User: What is the target here, and where on it does the binder sit? These are the two sequences I'm starting from.
Target: MRILVTGFEPFGGATVNPASLAVQKLKTTALESVEVVTREIPTVFGKSAKAVEDAILEVSPQAVISVGQAGGTPGIRVERVALNLDDARIPDNEGSSPGDSLIDPAGPVAYWATIPVREVVDAIGKQGIPAFISYSAGTFVCNHVFYSTCNFIAKEDMPVKVGFIHVPYLPCQAVGNVQTPSMSLDCIVTALEAAVEVVARSIAGG
Starting binder: GEGSPAEDLESMMQVIQAMQRFEQKATPETEEELKRLLRKMSKKMKKEFIKQYKAADGNGFSKEQEEVIAEVLPDYL

Folding the sequences together gives this model.
């Protein structure tokens, strides 16, 4: 069994992205037959979705979990729903900022995550790490990837589970603002390992 | 009119928010708001909602959410 986990390159003038760093450190789960395959994807509308789709075709995974940064979040956000909407408040890494536009005019207005989001949140919490179910992945490149991946899987009728997880800032990103919540890289990695383990068990056990 | 892409998106966003509120605090008020918004969806949107709900195989929805969906949209399950 293979689980694809993707992270985003740094964006917005930042030199690090906690999602990509945590994904790079991600280790295999306790399940002996599970291989975790990792990819870094560009923070660019269109190209990001294409990169994930190409990785799915190359890897042939049973699940894909994309990981992004959500500055200001005090805990791990396990995303429930992807929305058919691009509405960028900042430009992506190639200067694109689509406003109030459908990702796919012919597609459904939303997709639910097909990973077991509540069980993932519960497992992360059992590691002592704050996590919650989020009902909004935003309308920037993260949501664009989440929606586009769900839409690709649905159109191609692939037996692939899809999820998205947002992670907090690292402490080094919060140094200048005492009100900004952050989480250590080790905690973020532990949370992602717990998520992968839950997803893998749900696929193996049905 | 009902059924434009923008109207469908707004309708679904309202349902999503009501599902969140009901999950956070299951009260008669949050329950009735979710029921009202699910009933208000067009036939097209009800079919789309249930298609996606089934694709998730009920994974991660609360028991209370599942009960409301089964009560309000039984003909689509």
């Amino acid at each position: 069994m293979r689980i694809l986990v993707t992270g985003f390159e740094p964006f917005g003038g930042a030199t690090v992205n906690p999602a990509s760093l945590a994904v790079q450190k991600l280790k295999t789960t306790a399940l002996e037959s599970v291989e975790v395959v990792t990819r870094e994807i560009p923070t660019v509308f269109g190209k990001s979705a294409k990169a994930v789709e190409d990785a799915i075709l190359e890897v042939s995974p049973q699940a894909v979990i994309s990981v992004g940064q959500a500055g200001g979040t005090p805990g791990i956000r396990v995303e429930r729903v992807a929305l058919n909407l691009d509405d960028a408040r900042i430009p992506d890494n190639e200067g694109s900022s689509p406003g109030d536009s459908l990702i796919d005019p012919a597609g459904p207005v939303a997709y639910w995550a097909t990973i077991p989001v509540r069980e993932v949140v519960d497992a992360i919490g059992k590691q002592g790490i704050p996590a919650f179910i989020s009902y909004s992945a935003g309308t920037f490149v993260c949501n664009h990837v989440f929606y586009s991946t769900c839409n690709f899987i649905a159109k191609e009728d692939m037996p692939v589970k899809v999820g998205f997880i947002h992670v907090p800032y690292l402490p080094c990103q919060a140094v200048g603002n005492v009100q900004t919540p952050s989480m250590s890289l080790d905690c973020i990695v532990t949370a992602l390992e717990a998520a992968v383990e839950v997803v893998a068990r749900s696929i193996a056990g049905g | 009119g009902e059924g434009s892409p923008a109207e469908d998106l707004e309708s679904m966003m309202q349902v999503i928010q009501a599902m969140q509120r009901f999950e956070q605090k299951a009260t008669p008020e949050t329950e009735e708001e979710l029921k009202r918004l699910l009933r208000k969806m067009s036939k097209k949107m009800k079919k789309e909602f249930i298609k996606q709900y089934k694709a998730a195989d009920g994974n991660g929805f609360s028991k209370e959410q599942e009960e409301v969906i089964a009560e309000v949209l039984p003909d689509y399950l």

Reply: The target is a pyrrolidone-carboxylate peptidase from the Terrabacteria group, an enzyme that removes pyroglutamate from the front end of peptides; the chain shown may be only one domain of it. The binder is a 77-residue minibinder. Its site centres on target strand residues V81, L83, A110, Y111 and W112, with loop residues L85, P108, V109, A113 to P116 and Y135 around them. Two target arginines, R80 and R118, add positive charge. Binder helices 1 and 3 cover the greasy part, while the loop after helix 3 reaches towards the arginines. All structures and outcomes here are computed by a model, not measured, so real binding remains unknown.

User: Start with L9M/F49H. How would you describe the impact on binding?

Reply: In the starting design, the incumbent for now, L9 on helix 1 packs against target L83, L85 and V109, and F49 on helix 3 against target W112. The predicted impact is negligible, so the incumbent stays. M9 keeps only V109, and H49 moves to P108. Binder M12 and Y53 pick up contacts with W112, which may offset the losses, though the pair can't be separated.

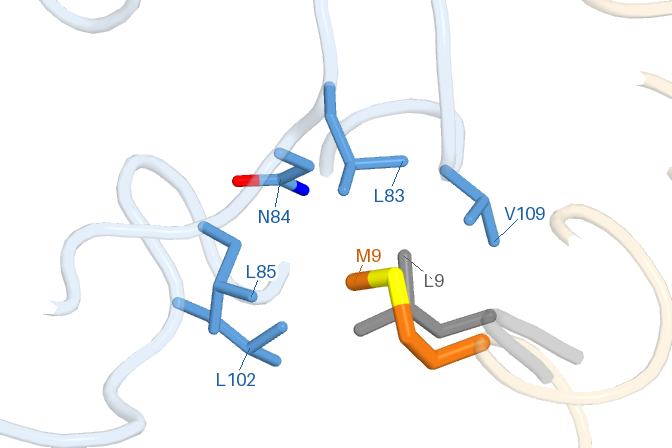
The L9M substitution near target L83, L85 and V109, with the old side chain gray, the new one orange and the target's residues blue. Throughout, dashed lines are the polar contacts of just the one model drawn; some don't hold up in repeat predictions, and the text doesn't count them.

User: Which direction does affinity for the target move with E23R?

Reply: E23, on helix 1, forms salt bridges with target R80 and R118 and hydrogen-bonds to Y135. Predicted affinity moves downward, and a long way; E23 stays. The model can't place R23 with any confidence. The likely reason is charge: a positive side chain now faces two positive arginines.

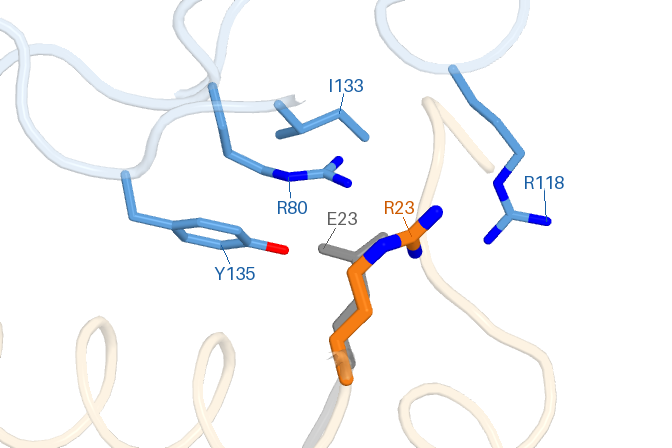
The E23R substitution beside target R80, R118 and Y135.

User: Were the binder to carry E48I/F61D, how would it fare relative to the incumbent?

Reply: E48, on helix 3, packs against target P108 and hydrogen-bonds to the backbone of V109. F61, in the loop, packs against R80 and W112. The design is predicted to be much worse, and is dropped. I48 has only a faint contact with P108, while D61 gains a salt bridge with R80 as binder E23 loses its own. Swapping a polar group for a greasy one and an aromatic for a charge may both hurt, but the blame can't be divided.

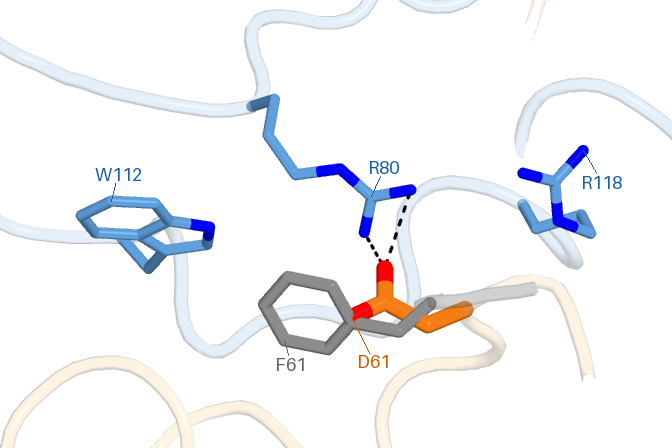
The F61D substitution near target R80, W112 and R118.

User: Which direction does binding move with M45F?

Reply: M45, on helix 3, packs against target V109. Predicted binding moves upward, so F45 is carried forward in the new incumbent. F45 still packs against V109, while binder M12 gains A110 and W112, and A56 gains W112. A larger, aromatic side chain probably suits this greasy patch.

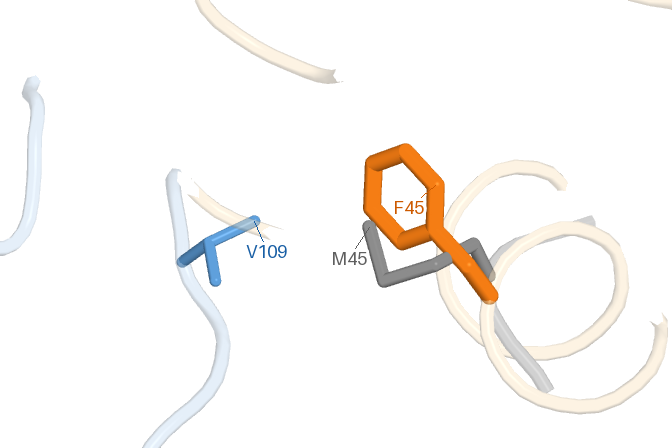
The M45F substitution against target V109.

User: How would Q20E affect binding?

Reply: Q20, on helix 1, packs against target Y135. The impact is most likely negative, and strongly so; Q20 stays. E20 keeps the Y135 contact, but nearby binder E23 loses its salt bridge with R80, and N59 its hydrogen bond to R80. A second negative charge close to E23 may upset that pairing.

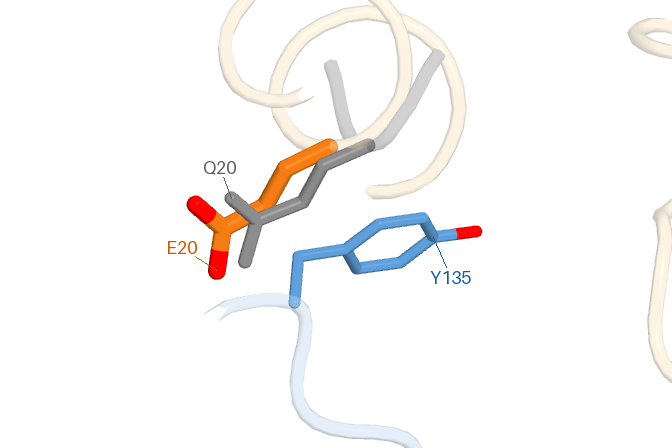
The Q20E substitution beside target Y135.

User: And F49W/N59Q: which way does affinity go?

Reply: F49 packs against target W112. N59, in the loop, hydrogen-bonds to R80 and to the backbone of A113, and pairs backbone to backbone with V117. Predicted affinity goes downward, so neither substitution is kept. W49 still packs against W112, but Q59 loses every hydrogen bond and only grazes I115 to R118. The longer side chain may fit the loop poorly, though the two changes were made together.

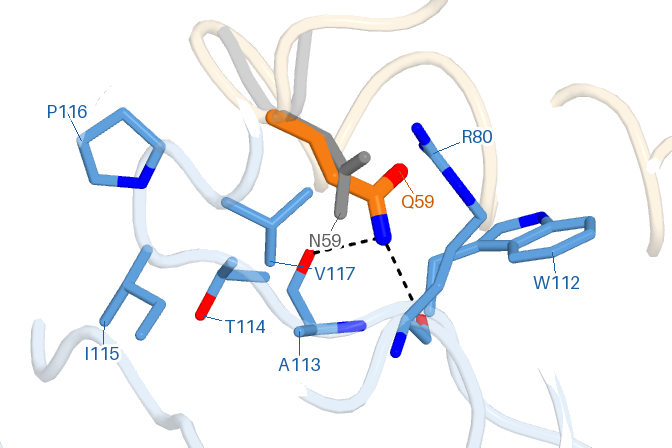
The N59Q substitution near target R80, A113 and V117.

User: How would a design with E23W compare with the incumbent?

Reply: E23 still bridges to target R80 and R118 and hydrogen-bonds to Y135. E23W is predicted to fare far worse, and E23 stays. W23 has no reliable modelled position. Tryptophan has no negative charge to offer the arginines, which probably matters more than its added bulk.

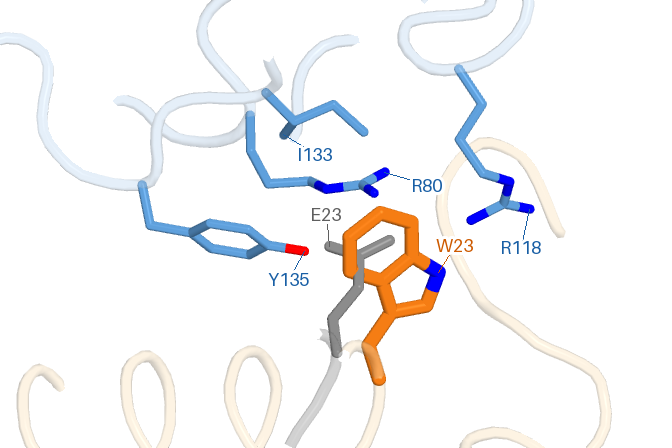
The E23W substitution beside target R80, R118 and Y135.

User: Which direction does binding move with E48Y?

Reply: E48 packs against target P108 and hydrogen-bonds to the backbone of V109. Predicted binding moves downward, so E48 remains. Yet Y48 packs against both P108 and V109 and hydrogen-bonds to the backbone of A110. On paper that looks at least as good, so the contacts don't explain the result.

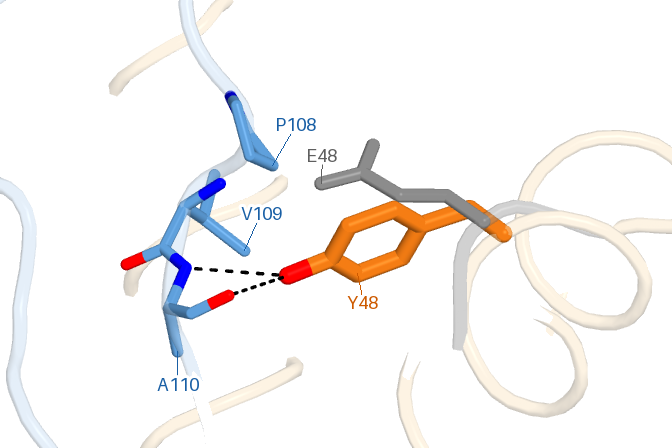
The E48Y substitution near target P108, V109 and A110.

User: What impact would L9A have?

Reply: In the incumbent, L9 packs against target L85 and V109. The impact is most likely negative, and L9 is retained. A9 makes only a weak contact with V109, and binder M12 loses W112. Alanine is probably too small to fill the greasy space leucine occupies.

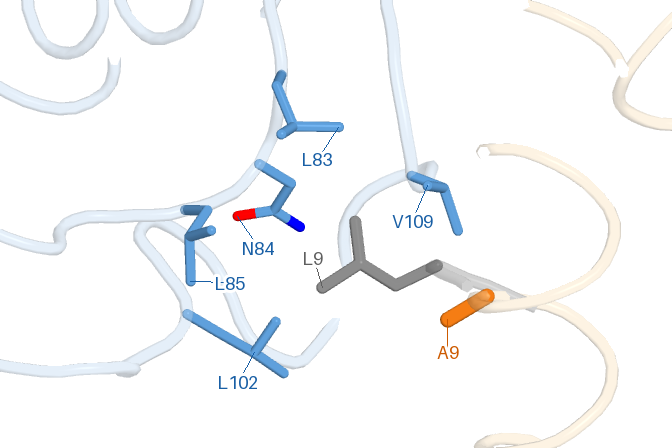
The L9A substitution near target L83, L85 and V109.

User: Does affinity rise or fall with E23M?

Reply: The residue at stake is again E23, with its salt bridges to target R80 and R118 and its hydrogen bond to Y135. Predicted affinity falls sharply, and E23 stays. M23 can't be placed confidently. Like tryptophan, methionine is uncharged and can't replace the salt bridges.

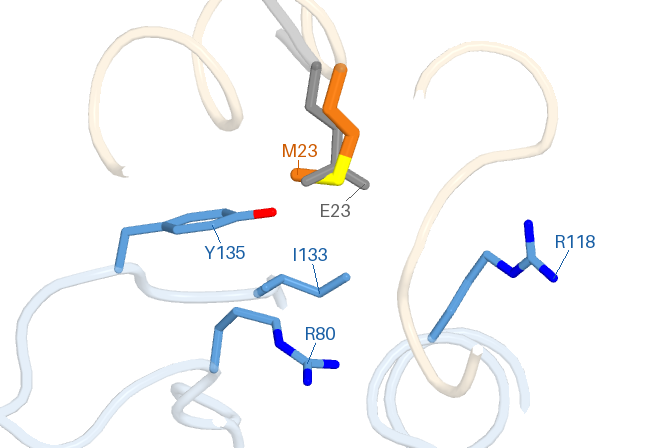
The E23M substitution beside target R80, R118 and Y135.

User: How would the binder fare with Y53N?

Reply: Y53, on helix 3, makes only slight contact with target W112. Even so, the design is predicted to be far worse than the incumbent, and Y53 stays. N53 has no lasting contact; binder M19 and A56 lose W112, and N59 loses R80. Losing a large aromatic for a small polar residue may unsettle its neighbours.

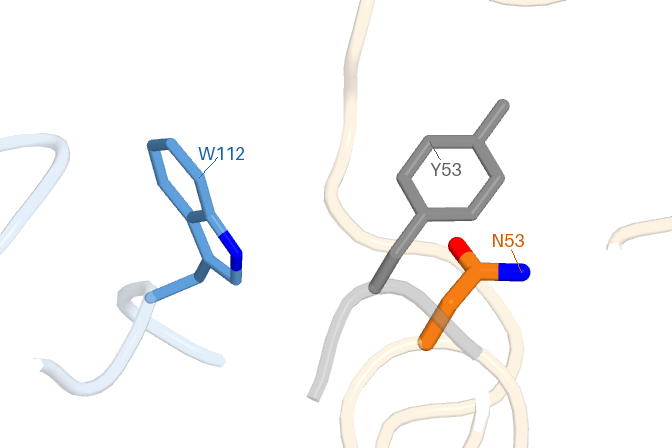
The Y53N substitution near target W112.

User: Which way does binding move with N59S?

Reply: N59 hydrogen-bonds to target R80 and to the backbone of A113, with a backbone pairing to V117. Predicted binding moves upward, so S59 joins F45 in the new incumbent. The S59 side chain hydrogen-bonds to R80, and its backbone bonds to R80, V117 and R118. A small polar residue probably lets the loop sit closer.

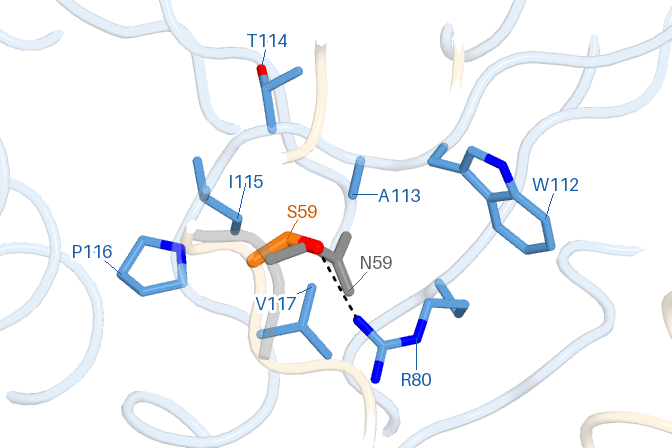
The N59S substitution near target R80, A113 and V117.

User: What about E23D/Q52T? How would you describe the impact?

Reply: E23 now has a salt bridge with target R118 and packs against and hydrogen-bonds to Y135; Q52, on helix 3, packs against Y111. The impact is most likely positive, and both substitutions are carried forward. D23 keeps all of E23's contacts, and T52 adds P108. Binder S59 also gains the backbone of A113 and packs against T114. Aspartate preserves the negative charge, but the gain belongs to the pair.

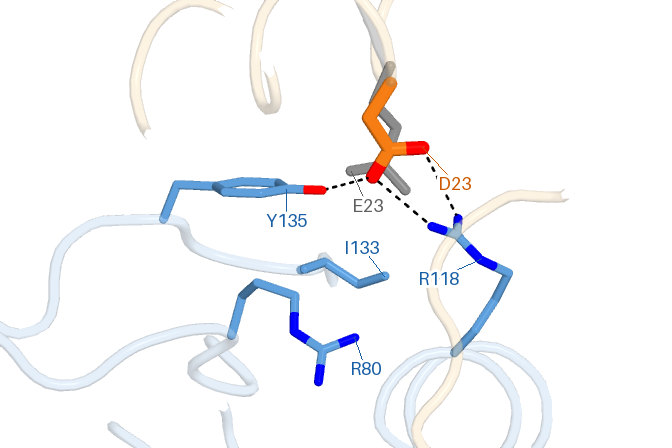
The E23D substitution beside target R80, R118 and Y135.

User: Which direction does affinity move with I16F?

Reply: I16, on helix 1, packs against target V81 and Y135. Predicted affinity moves downward, so I16 stays. F16 actually touches more, adding A110 and W112, but binder M12 loses those same two residues and D23 loses its hydrogen bond to Y135. The bulkier ring may be crowding its neighbours.

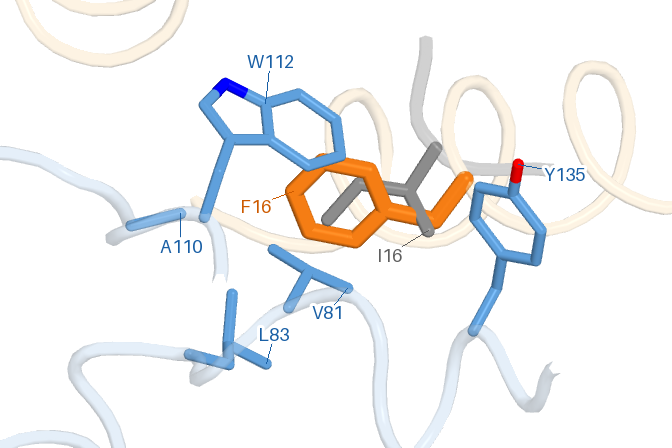
The I16F substitution near target V81, A110, W112 and Y135.

User: Would Q20V/S62E do better or worse than the incumbent?

Reply: Q20 packs against target Y135, and S62, in the loop, makes slight contact with R118. The design is predicted to be worse, and neither substitution is kept. V20 still packs against Y135 and E62 forms a salt bridge with R118, but D23 loses its contacts with both residues. The new acid may simply compete with D23 for the same arginine; the two changes can't be judged apart.

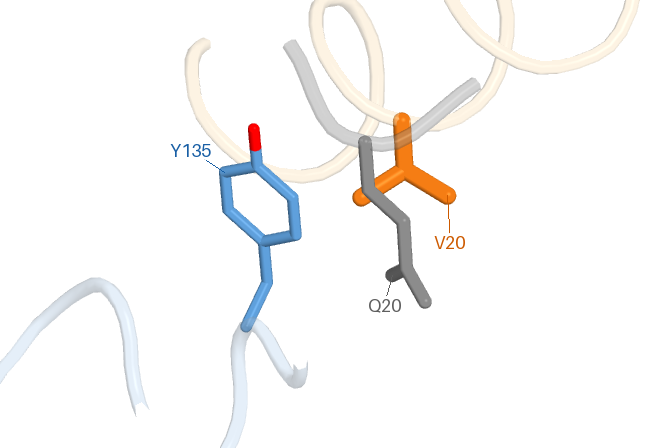
The Q20V substitution beside target Y135.

User: Where does binding go with A56L?

Reply: A56, on helix 3, packs against target W112. Predicted binding drops a long way, and A56 stays. L56 still packs against W112, but S59 loses its hydrogen bonds to R80 and T52 loses Y111. The extra bulk probably pushes the nearby loop out of place.

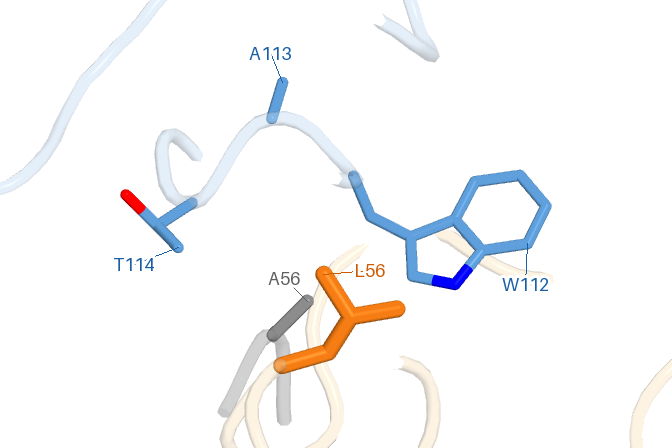
The A56L substitution near target W112, A113 and T114.

User: How would S59N affect the current incumbent?

Reply: S59 hydrogen-bonds to target R80 through both side chain and backbone, bonds to the backbone of A113, pairs with V117 and packs against T114. The impact is most likely negative, so S59 stays. N59 bonds to the backbone of T114 and packs against T114 and I115, but loses R80. The larger side chain probably disturbs the snug fit.

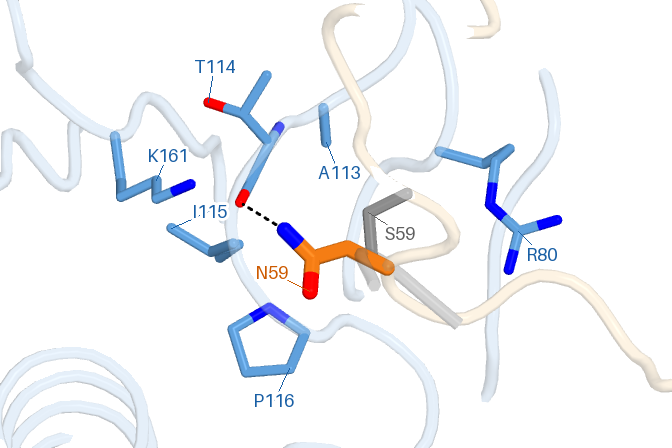
The S59N substitution near target R80, A113, T114 and I115.

User: And S59Q: does affinity go up or down?

Reply: The same S59 contacts are at stake, with target R80, A113, T114 and V117. Predicted affinity goes down, and S59 stays. Q59 keeps a backbone hydrogen bond to R80 and packs against P116, but its side chain makes none of serine's hydrogen bonds. Again, extra length seems to cost more than it brings.

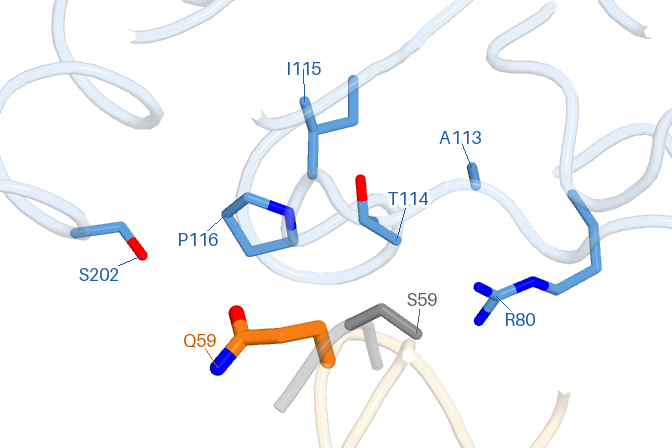
The S59Q substitution near target R80, A113, T114 and P116.

User: With those compared, which design stands as the best?

Reply: The one carrying E23D, M45F, Q52T and N59S, which is predicted to be far better than the starting design.
Best design: GEGSPAEDLESMMQVIQAMQRFDQKATPETEEELKRLLRKMSKKFKKEFIKTYKAADGSGFSKEQEEVIAEVLPDYL

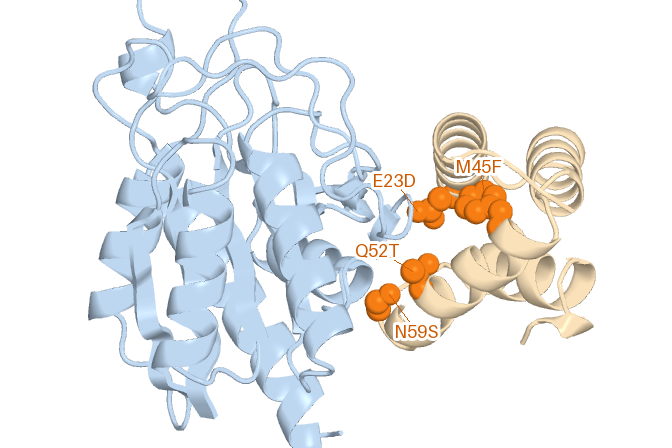
The whole complex, with the target pale blue, the binder pale orange, and the substituted side chains at positions 23, 45, 52 and 59 as orange spheres.

User: So what does this target want from a binder?

Reply: The predictions favor an acid at binder position 23, facing target R118 and Y135. Arginine, tryptophan and methionine all fare far worse there; aspartate is in the best design, but was tried only alongside Q52T. Keep further acids away from it: Q20E is strongly unfavorable, and S62E fails in company with Q20V.

Around target V109 and W112, they favor well-fitted greasy side chains: leucine rather than alanine at 9, isoleucine rather than phenylalanine at 16, phenylalanine rather than methionine at 45. Position 56 should stay small, and 53 should keep its tyrosine rather than asparagine. Position 49 remains unsettled, since its substitutions always came with others.

At 48, glutamate is favored over tyrosine, and probably over isoleucine, which was tested only with F61D. At 59, small, polar serine beats asparagine and glutamine, apparently by holding target R80 and the nearby backbone. The broader lesson is that added contacts don't guarantee a better prediction: I16F and E48Y both gain some and still lose ground.